# Minibinder designs against a Solirubrobacterales nucleotidyltransferase family protein

The target is a nucleotidyltransferase family protein from Solirubrobacterales.

Target sequence: MSGYDPEALFRALHKAGIRYVLIGGWAVNAHGHHRYTGDVDICPDPEHANLERLAALLRGLNASALGLEEFSPAELPADPRDPDGLAGGGNFRTLTDLGVLDLMQWVNGGDRELEYADLAADALSAEVLGLSISVCSLPALLEMKRAAGRPRDLEDLEHLETDGSSRGRGQRRC

Starting binder sequence: MSETAKEILEKLKKGERPRGKLTDYSMILVYLVVEVVEDKKEARKLIAEIVEAHPKGPGGIEKFDEILRKLLALQ

Modelled complex:
């Protein structure tokens, strides 16, 4: 497996001008619960120009479908290295030269599905590995974690809800 | 079988349907084929059928539903 280098991955996203909201484990870190996170999860802007830049970045990072690396792009029904493959609005787990990058164009929030517009509306700027990144709001993060309900998600909820109830004063730093 | 595939399969056996866009449905089917179809030649044939049915070209959700029923029957 290619090495996981989250700082390089975030810098590559930044350099390529990718518009996104950070979610998942790195968003947990940004909201003050510091724990190991083995991949980067983003919700990208569905604007076609952004998807073109994202697809190009994925080609440059030699992305493959995580768990399906034995298949060429032509053998699979959708290819996130092609902007048309992304334009359908689905989710992709990709293995890149810099680690796993999950592209979540929709996320289960429980009673609703959350997309870029929903997450961006109340996203906040936080410093992650020395970069200013748009991060999902704490309420949105809690929605997604409750809906997912896996053991790690429940652990994250416990920590985030304790910290989040301590008189929130805007941005959190990781 | 991966933990992600196990979770998906458990939900589908309980009657929950694949969530998300048509792309998600097609990719879920590919993951399930790889996990549950032992014969590699048959697996690749089913994957080719999924690709042919994908919304980018002629095909439809009815073919996806047919393939899903076949995969669940193997369980």
């Amino acid at each position: 497996m290619s090495g996981y280098d989250p700082e390089a991955l975030f810098r590559a996203l930044h350099k390529a001008g990718i518009r996104y909201v950070l979610i998942g484990g790195w968003a947990v870190n940004a909201h003050g619960h510091h724990r190991y996170t083995g991949d980067v999860d983003i919700c990208p802007d569905p604007e076609h120009a952004n998807l073109e830049r994202l697809a190009a970045l994925l080609r440059g990072l030699n992305a493959s479908a995580l768990g399906l690396e034995e298949f060429s792009p032509a053998e699979l029904p959708a290819d996130p290295r092609d902007p048309d493959g992304l334009a359908g609005g689905g989710n992709f787990r990709t293995l890149t030269d810099l680690g796993v990058l999950d592209l979540m164009q929709w996320v289960n929030g429980g009673d609703r599905e959350l997309e870029y517009a929903d997450l961006a509306a109340d996203a906040l700027s936080a410093e992650v590995l020395g970069l200013s990144i748009s991060v999902c709001s704490l309420p949105a993060l809690l929605e997604m974690k409750r809906a997912a309900g896996r053991p790690r998600d429940l652990e994250d909820l416990e920590h985030l809800e304790t910290d989040g109830s301590s008189r929130g004063r805007g941005q959190r730093r990781c | 079988m991966s933990e992600t595939a196990k979770e998906i399969l458990e939900k589908l056996k309980k009657g929950e349907r694949p969530r998300g866009k048509l792309t998600d449905y097609s990719m879920i089917l590919v993951y399930l084929v790889v996990e549950v179809v032992e014969d590699k030649k048959e697996a690749r044939k089913l994957i080719a059928e999924i690709v042919e049915a994908h919304p980018k070209g002629p095909g439809g959700i009815e073919k996806f539903d047919e393939i899903l029923r076949k995969l669940l029957a193997l369980q």

Every complex here is a computed model, and every binding outcome is a prediction, not a measurement.

## Binder helices 2 and 3

The first design changes binder tyrosine 31 to asparagine. In helix 2, Tyr31 hydrogen-bonds to the backbone of target Leu66 and packs against target Leu68. After the substitution, the binder is predicted to hold the target about as tightly as the starting design, which remains the incumbent, or best design so far. Asn31 only grazes Leu68, the hydrogen bond is gone, and binder Thr23 loses target Gly90. The tyrosine's contacts appear dispensable here.

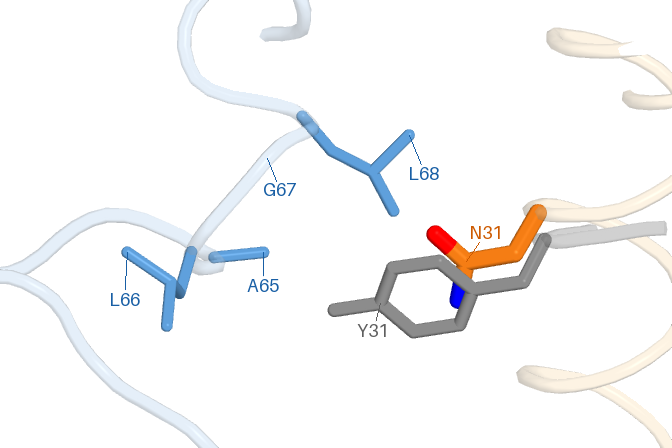
Tyrosine 31 to asparagine beside target Leu66 and Leu68, with the old side chain gray, the new one orange and target residues blue. Each close-up shows one of several predicted models, with close polar atoms joined by dashes; a bond that most other predictions lack is treated as absent in the text.

The next design changes isoleucine 47 to proline and lysine 56 to tyrosine, both in binder helix 3. Ile47 rests against target Phe71, while Lys56 has no lasting target contact. In the incumbent, this pair seems highly unfavorable to predicted binding. No reliable pose emerges. Proline lacks the backbone NH that a helix needs and could distort the surface facing Phe71, though the tyrosine may also contribute.

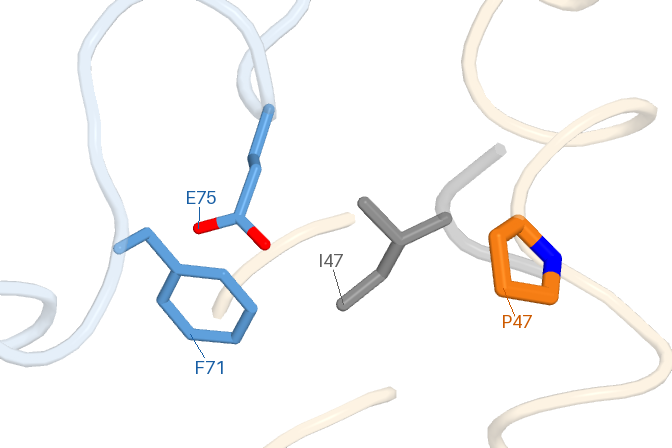
Isoleucine 47 to proline, overlaid on the incumbent's pose near target Phe71 and Glu75.

Also in helix 3, valine 51 to tyrosine is paired with histidine 54 to tyrosine. Val51 lies against target Leu76 and Pro77, and His54 against Pro77. Predicted binding falls far below the incumbent's. The model cannot place this binder with confidence, perhaps because two bulky phenol rings overcrowd the space around Pro77.

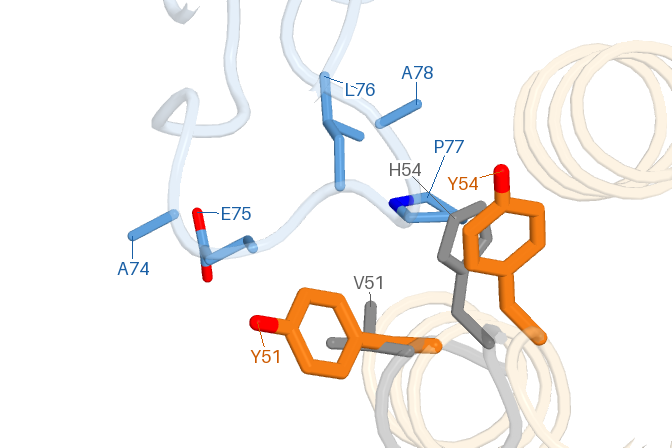
Valine 51 to tyrosine and histidine 54 to tyrosine near target Leu76, Pro77 and Ala78.

## Binder helix 1 and the far end of helix 3

One design combines glutamate 7 to isoleucine, in helix 1, with proline 55 to asparagine, in helix 3. Glu7 just brushes target Arg150, and Pro55 makes no steady contact. With both substitutions, the binder is predicted to hold the target more tightly than the incumbent does, and this design takes its place.

Neither new residue settles against the target, but binder His54 gains a hydrogen bond to the backbone of target Pro77, while binder Thr23 loses target Gly90. Removing the proline might let the neighboring histidine sit better, although the two substitutions cannot be credited separately. Both are carried forward.

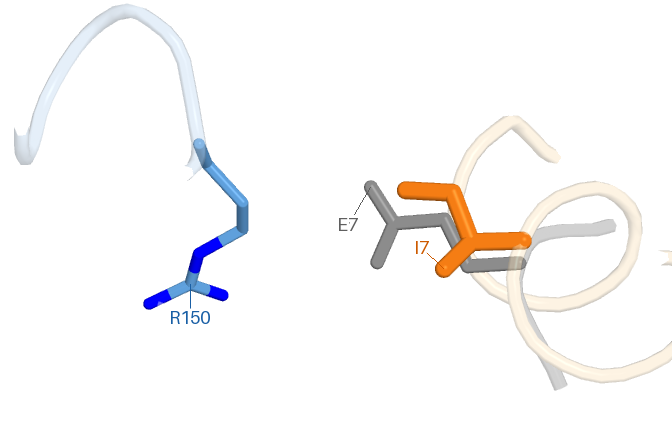
Glutamate 7 to isoleucine, shown with target Arg150.

## The target loops around Phe71 and Pro77

Arginine 44 to aspartate comes together with isoleucine 50 to arginine, both in binder helix 3. Arg44 forms salt bridges with target Glu70 and Glu75 and leans on Phe71, while Ile50 now only skims target Pro77. The combination appears very unfavorable to predicted binding relative to the incumbent. It yields no dependable pose. Aspartate would face two like charges where arginine offers an opposite one, a plausible cost, but this design cannot separate it from the effect of Arg50.

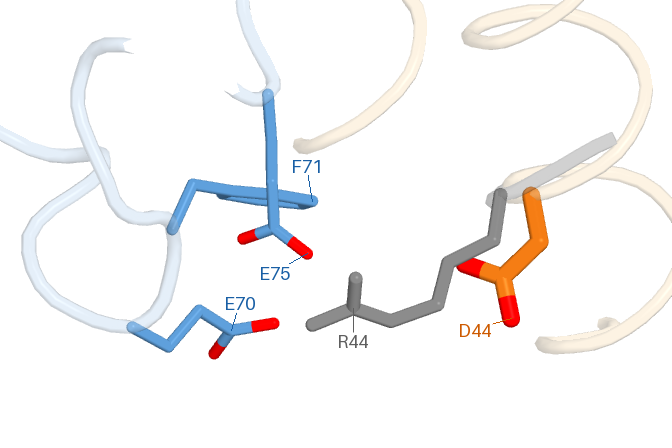
Arginine 44 to aspartate, overlaid on the incumbent's pose beside target Glu70, Phe71 and Glu75.

In binder helix 2, valine 30 to leucine alters a side chain that sits against target Leu68 and Pro77. Modeled binding is sharply down against the incumbent. Leu30 keeps Leu68 but loses Pro77. Elsewhere, binder Tyr31 loses its hydrogen bond to target Leu66, binder Arg44 its salt bridge to target Glu70, and binder Val51 its packing on target Leu76. Such scattered losses suggest that the longer side chain wedges a close-fitting surface apart.

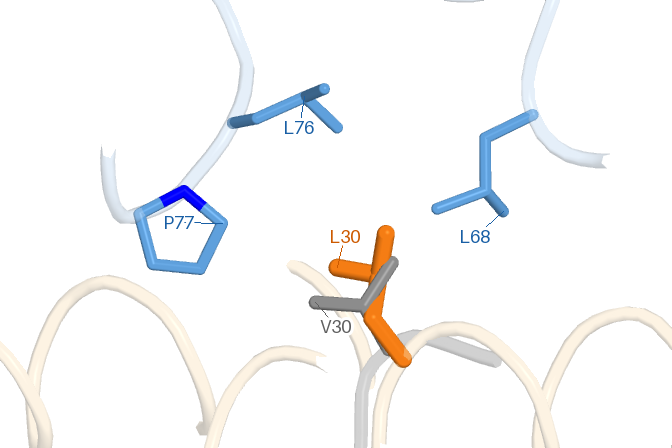
Valine 30 to leucine among target Leu68, Leu76 and Pro77.

A turn earlier in that helix, serine 26 to asparagine replaces another residue touching target Pro77. After this substitution, the binder is expected to hold on far more loosely than the incumbent. No convincing pose is found. The space beside the proline ring may admit a small hydroxyl but not a larger amide that needs hydrogen-bond partners.

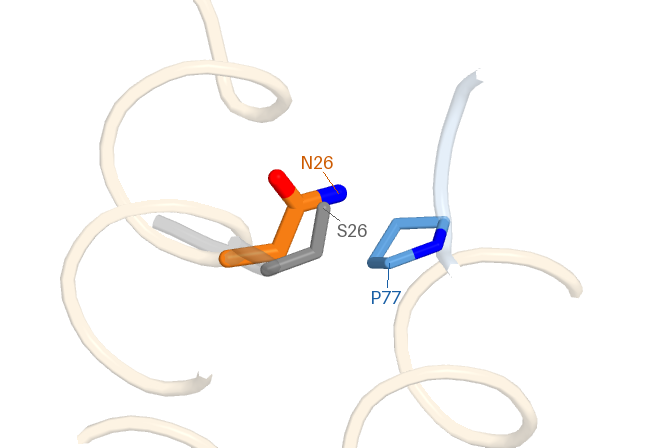
Serine 26 to asparagine next to target Pro77.

Arginine 44 to valine is then made alone, at the binder residue that bridges target Glu70 and Glu75 and contacts Phe71. Placed in the incumbent, it seems strongly unfavorable to predicted binding. Val44 still touches Phe71, but the salt bridges vanish and the pose shifts.

Binder Arg19 moves from target Trp106 to Glu113, and binder Lys21 loses target Gly90 and its salt bridge to Glu115. Binder Thr4 gains a hydrogen bond to target Arg150, and binder Thr23 meets target Gly88, evidently without making up the loss. The arginine's charge pairing probably helps fix the orientation of the whole binder.

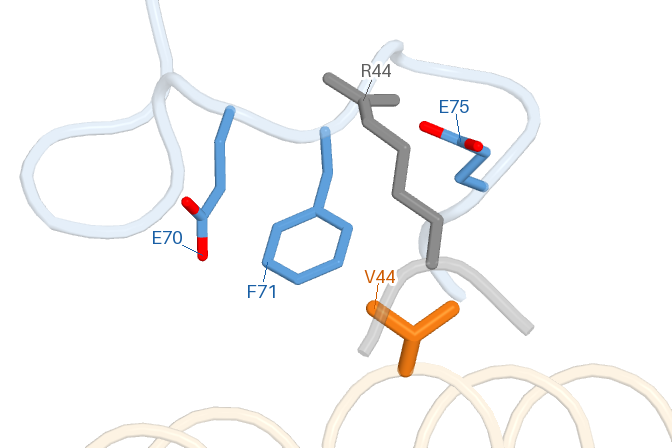
Arginine 44 to valine beside target Glu70, Phe71 and Glu75.

## The binder loop near target Trp106, and the adjoining helices

Lysine 21 to methionine is combined with arginine 44 to serine. Binder Lys21, in the loop before helix 2, lies along target Gly89 and Gly90 and pairs with Glu115, while binder Arg44 has its Glu70, Glu75 and Phe71 contacts. Computed binding is far down against the incumbent. The complex has no trustworthy pose. Neither replacement can form a salt bridge, but since losing Arg44 alone is already costly in the models, the lysine's own importance stays unknown.

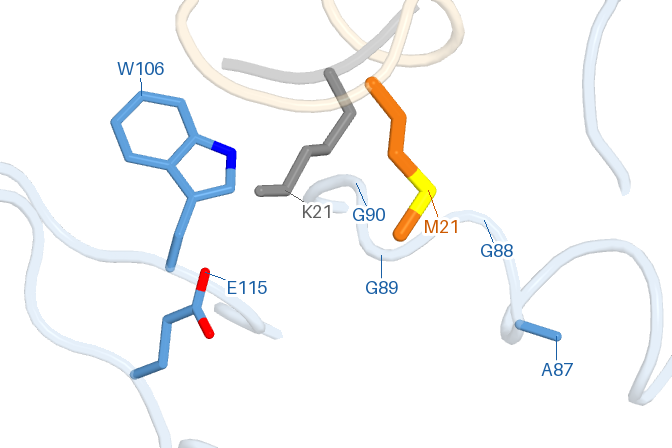
Lysine 21 to methionine, overlaid on the incumbent's pose near target Gly89, Gly90, Trp106 and Glu115.

Arginine 19 to glutamate reverses a charge in the same binder loop. Arg19 packs against target Trp106, and its starting salt bridge to target Glu113 is absent in the incumbent. With glutamate, the binder is predicted to hold on about as tightly as before, so the incumbent stands. Glu19 also rests on Trp106, suggesting that the contact relies on the side chain's carbon stem more than its charged tip.

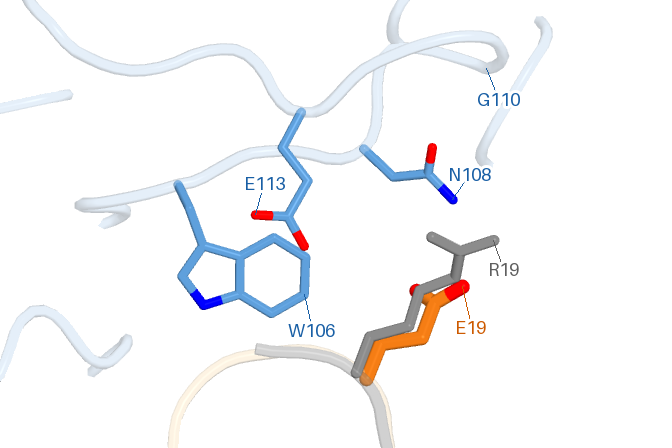
Arginine 19 to glutamate near target Trp106, Asn108 and Glu113.

Aspartate 24 to leucine and tyrosine 31 to phenylalanine both fall in binder helix 2. Asp24 packs against target Gly90 and Trp106 and hydrogen-bonds to Trp106 and the Asn91 backbone. Tyr31 bonds to the target Leu66 backbone and touches Leu68. Together, the substitutions look highly unfavorable to predicted binding. The model gives no secure placement. Since asparagine was tolerated at 31, suspicion falls on Leu24, whose side chain cannot accept hydrogen bonds, though it is not tested alone.

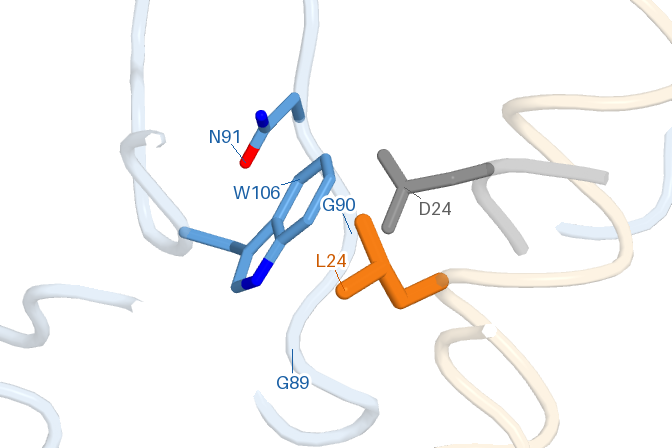
Aspartate 24 to leucine beside target Gly89, Gly90, Asn91 and Trp106.

Isoleucine 50 to arginine now appears by itself, at the helix 3 position that only grazes target Pro77. Predicted binding drops far below the incumbent's. Arg50 makes no stable target contact, and the contacts do not explain so large a loss. The isoleucine may support the binder's own helix packing. The result also means the earlier aspartate 44 design cannot be read as an effect of charge reversal alone.

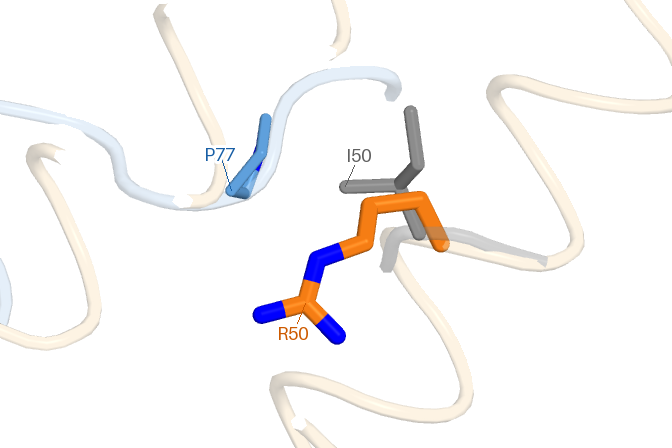
Isoleucine 50 to arginine, shown with target Pro77.

Threonine 23 to glutamate is paired with valine 51 to tyrosine. Binder Thr23, in helix 2, touches target Phe92, and binder Val51 touches target Leu76 and Pro77. After these substitutions, the modeled hold is much looser than the incumbent's. No pose can be assigned confidently. Both designs containing Tyr51 fare this way, which points to crowding, but neither isolates it, and a carboxylate beside Phe92 could also be costly.

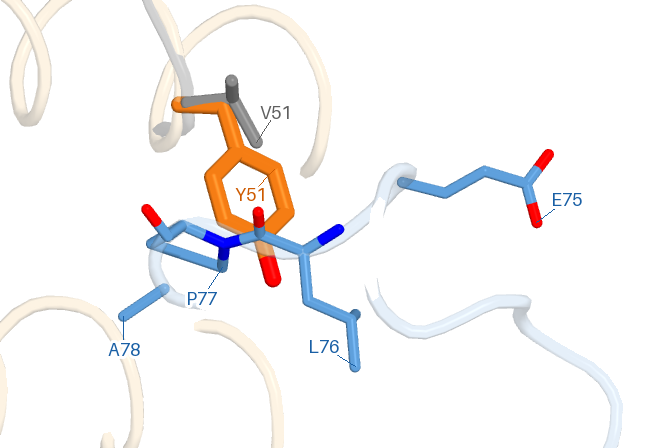
Valine 51 to tyrosine, overlaid on the incumbent's pose near target Leu76, Pro77 and Ala78.

Back in the binder loop, glycine 20 to serine changes a residue in only faint contact with target Trp106 and Glu113. In the incumbent, it seems unfavorable to predicted binding. Ser20 has no persistent target contact, and binder Arg19 comes off Trp106. Glycine may allow a backbone turn that serine adopts less easily.

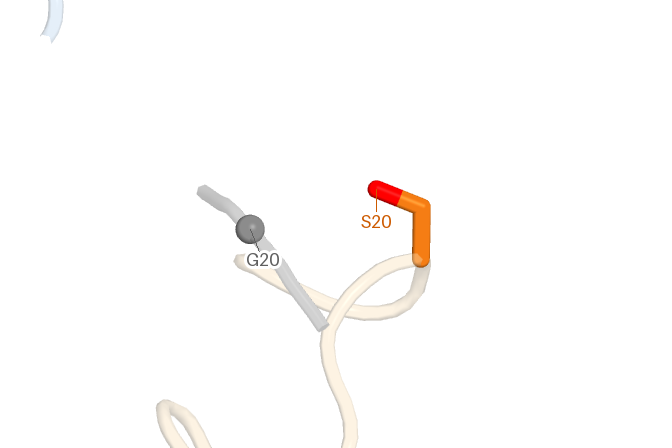
Glycine 20 to serine, with the incumbent binder overlaid on the new pose and no target residue near enough to draw.

## Target Pro77 and the binder's connecting loops

Lysine 40 to asparagine accompanies histidine 54 to methionine in binder helix 3. Lys40 has no steady partner on the target, whereas His54 packs against target Pro77 and hydrogen-bonds to its backbone. Expected binding is steeply down against the incumbent. The model finds no reliable arrangement. Methionine cannot supply that hydrogen bond, making it the likelier cause, though Asn40 is not excluded.

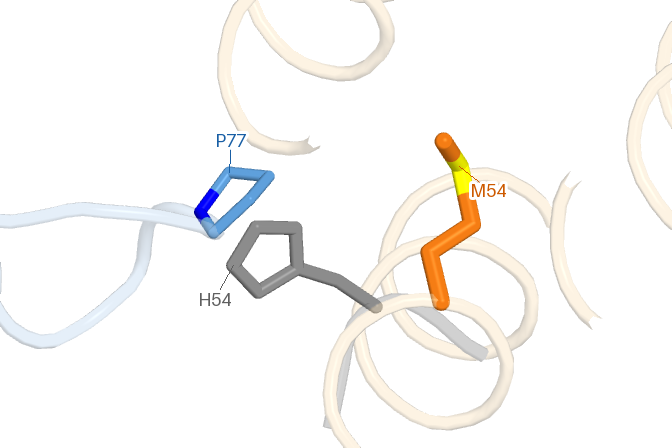
Histidine 54 to methionine, overlaid on the incumbent's pose next to target Pro77.

Methionine 27 to phenylalanine changes a binder helix 2 residue that packs only against target Pro77. After the substitution, the binder is predicted to hold the target more tightly than the incumbent does. Phe27 keeps Pro77 and also reaches target Leu68, Leu76, Ala78 and Phe92, while binder Val34 gives up Leu68. The flat, rigid ring appears to fill a hydrophobic hollow that methionine only partly occupies. This design becomes the incumbent, carrying Phe27 forward with Ile7 and Asn55.

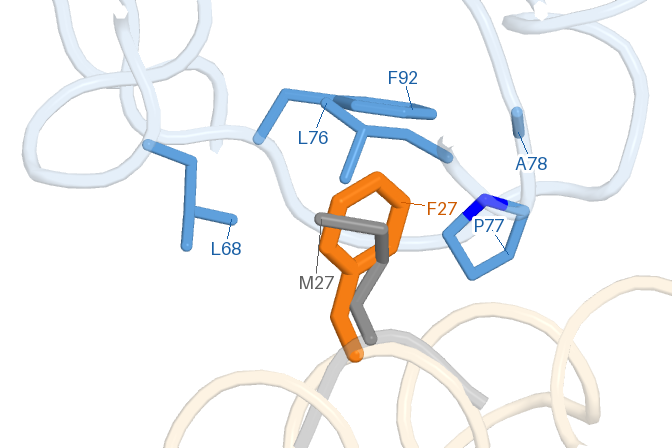
Methionine 27 to phenylalanine among target Leu68, Leu76, Pro77, Ala78 and Phe92.

Arginine 19 to lysine is combined with glutamate 38 to lysine, each in a binder loop. Arg19 rests on target Trp106 and now also hydrogen-bonds to target Asn108, while Glu38 has no regular target contact. The pair seems inconsequential for predicted binding, and the incumbent stays. Lys19 keeps Trp106 without the hydrogen bond, and Lys38 finds no steady partner. As with glutamate at 19, packing against the tryptophan appears to be enough.

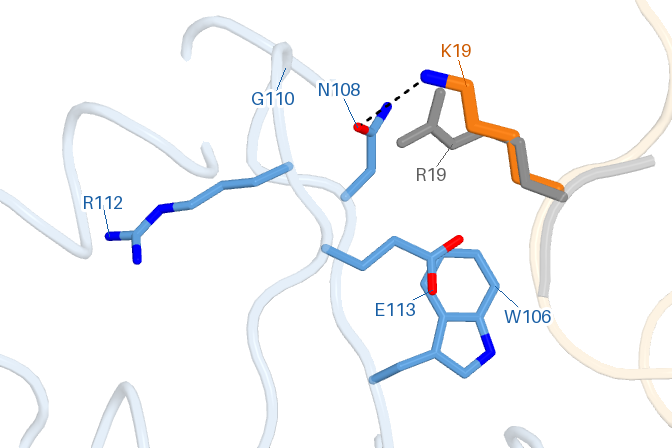
Arginine 19 to lysine near target Trp106, Asn108 and Glu113.

## What the target wants from a binder

The best design overall carries glutamate 7 to isoleucine, methionine 27 to phenylalanine and proline 55 to asparagine. It is predicted to bind better than the starting design, with a confidently modeled interface.

Final binder sequence: MSETAKIILEKLKKGERPRGKLTDYSFILVYLVVEVVEDKKEARKLIAEIVEAHNKGPGGIEKFDEILRKLLALQ

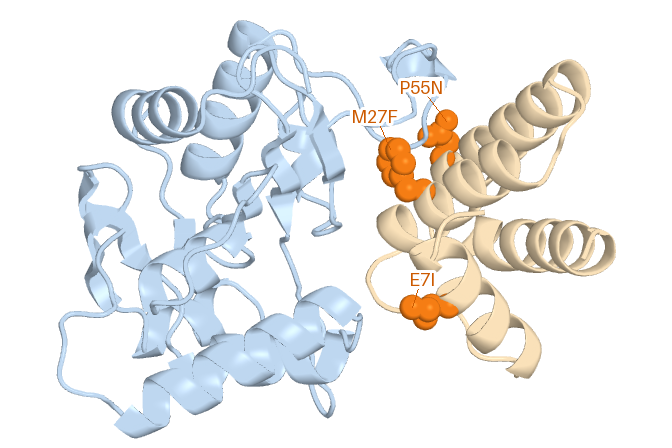
The final complex, with the target pale blue, the binder pale orange and side chains that differ from the start as orange spheres.

The predictions favor a close, largely nonpolar fit around target Leu68, Leu76, Pro77 and Phe92. Binder position 27 has room for an aromatic ring, while its neighbors do best staying compact, with serine at 26 and valine at 30. Isoleucine at 50 is preferred to arginine despite little target contact. Ile47 against target Phe71, Val51 against Leu76 and Pro77, and His54 bonded to the Pro77 backbone are worth keeping, though their replacements are tested only in pairs.

Around that core, the models favor arginine at binder position 44, facing target Glu70 and Glu75, and glycine at 20. Less directly, they support a hydrogen-bond acceptor at 24 for target Asn91 and Trp106. Binder Lys21 and Thr23 contact target Glu115 and Phe92 respectively, but their individual worth is unresolved. Position 19 accepts long side chains of either charge, and 31 tolerates asparagine. The predictions argue against removing the charge at 44, adding bulk at 26, 30 or probably 51, and putting proline within helix 3.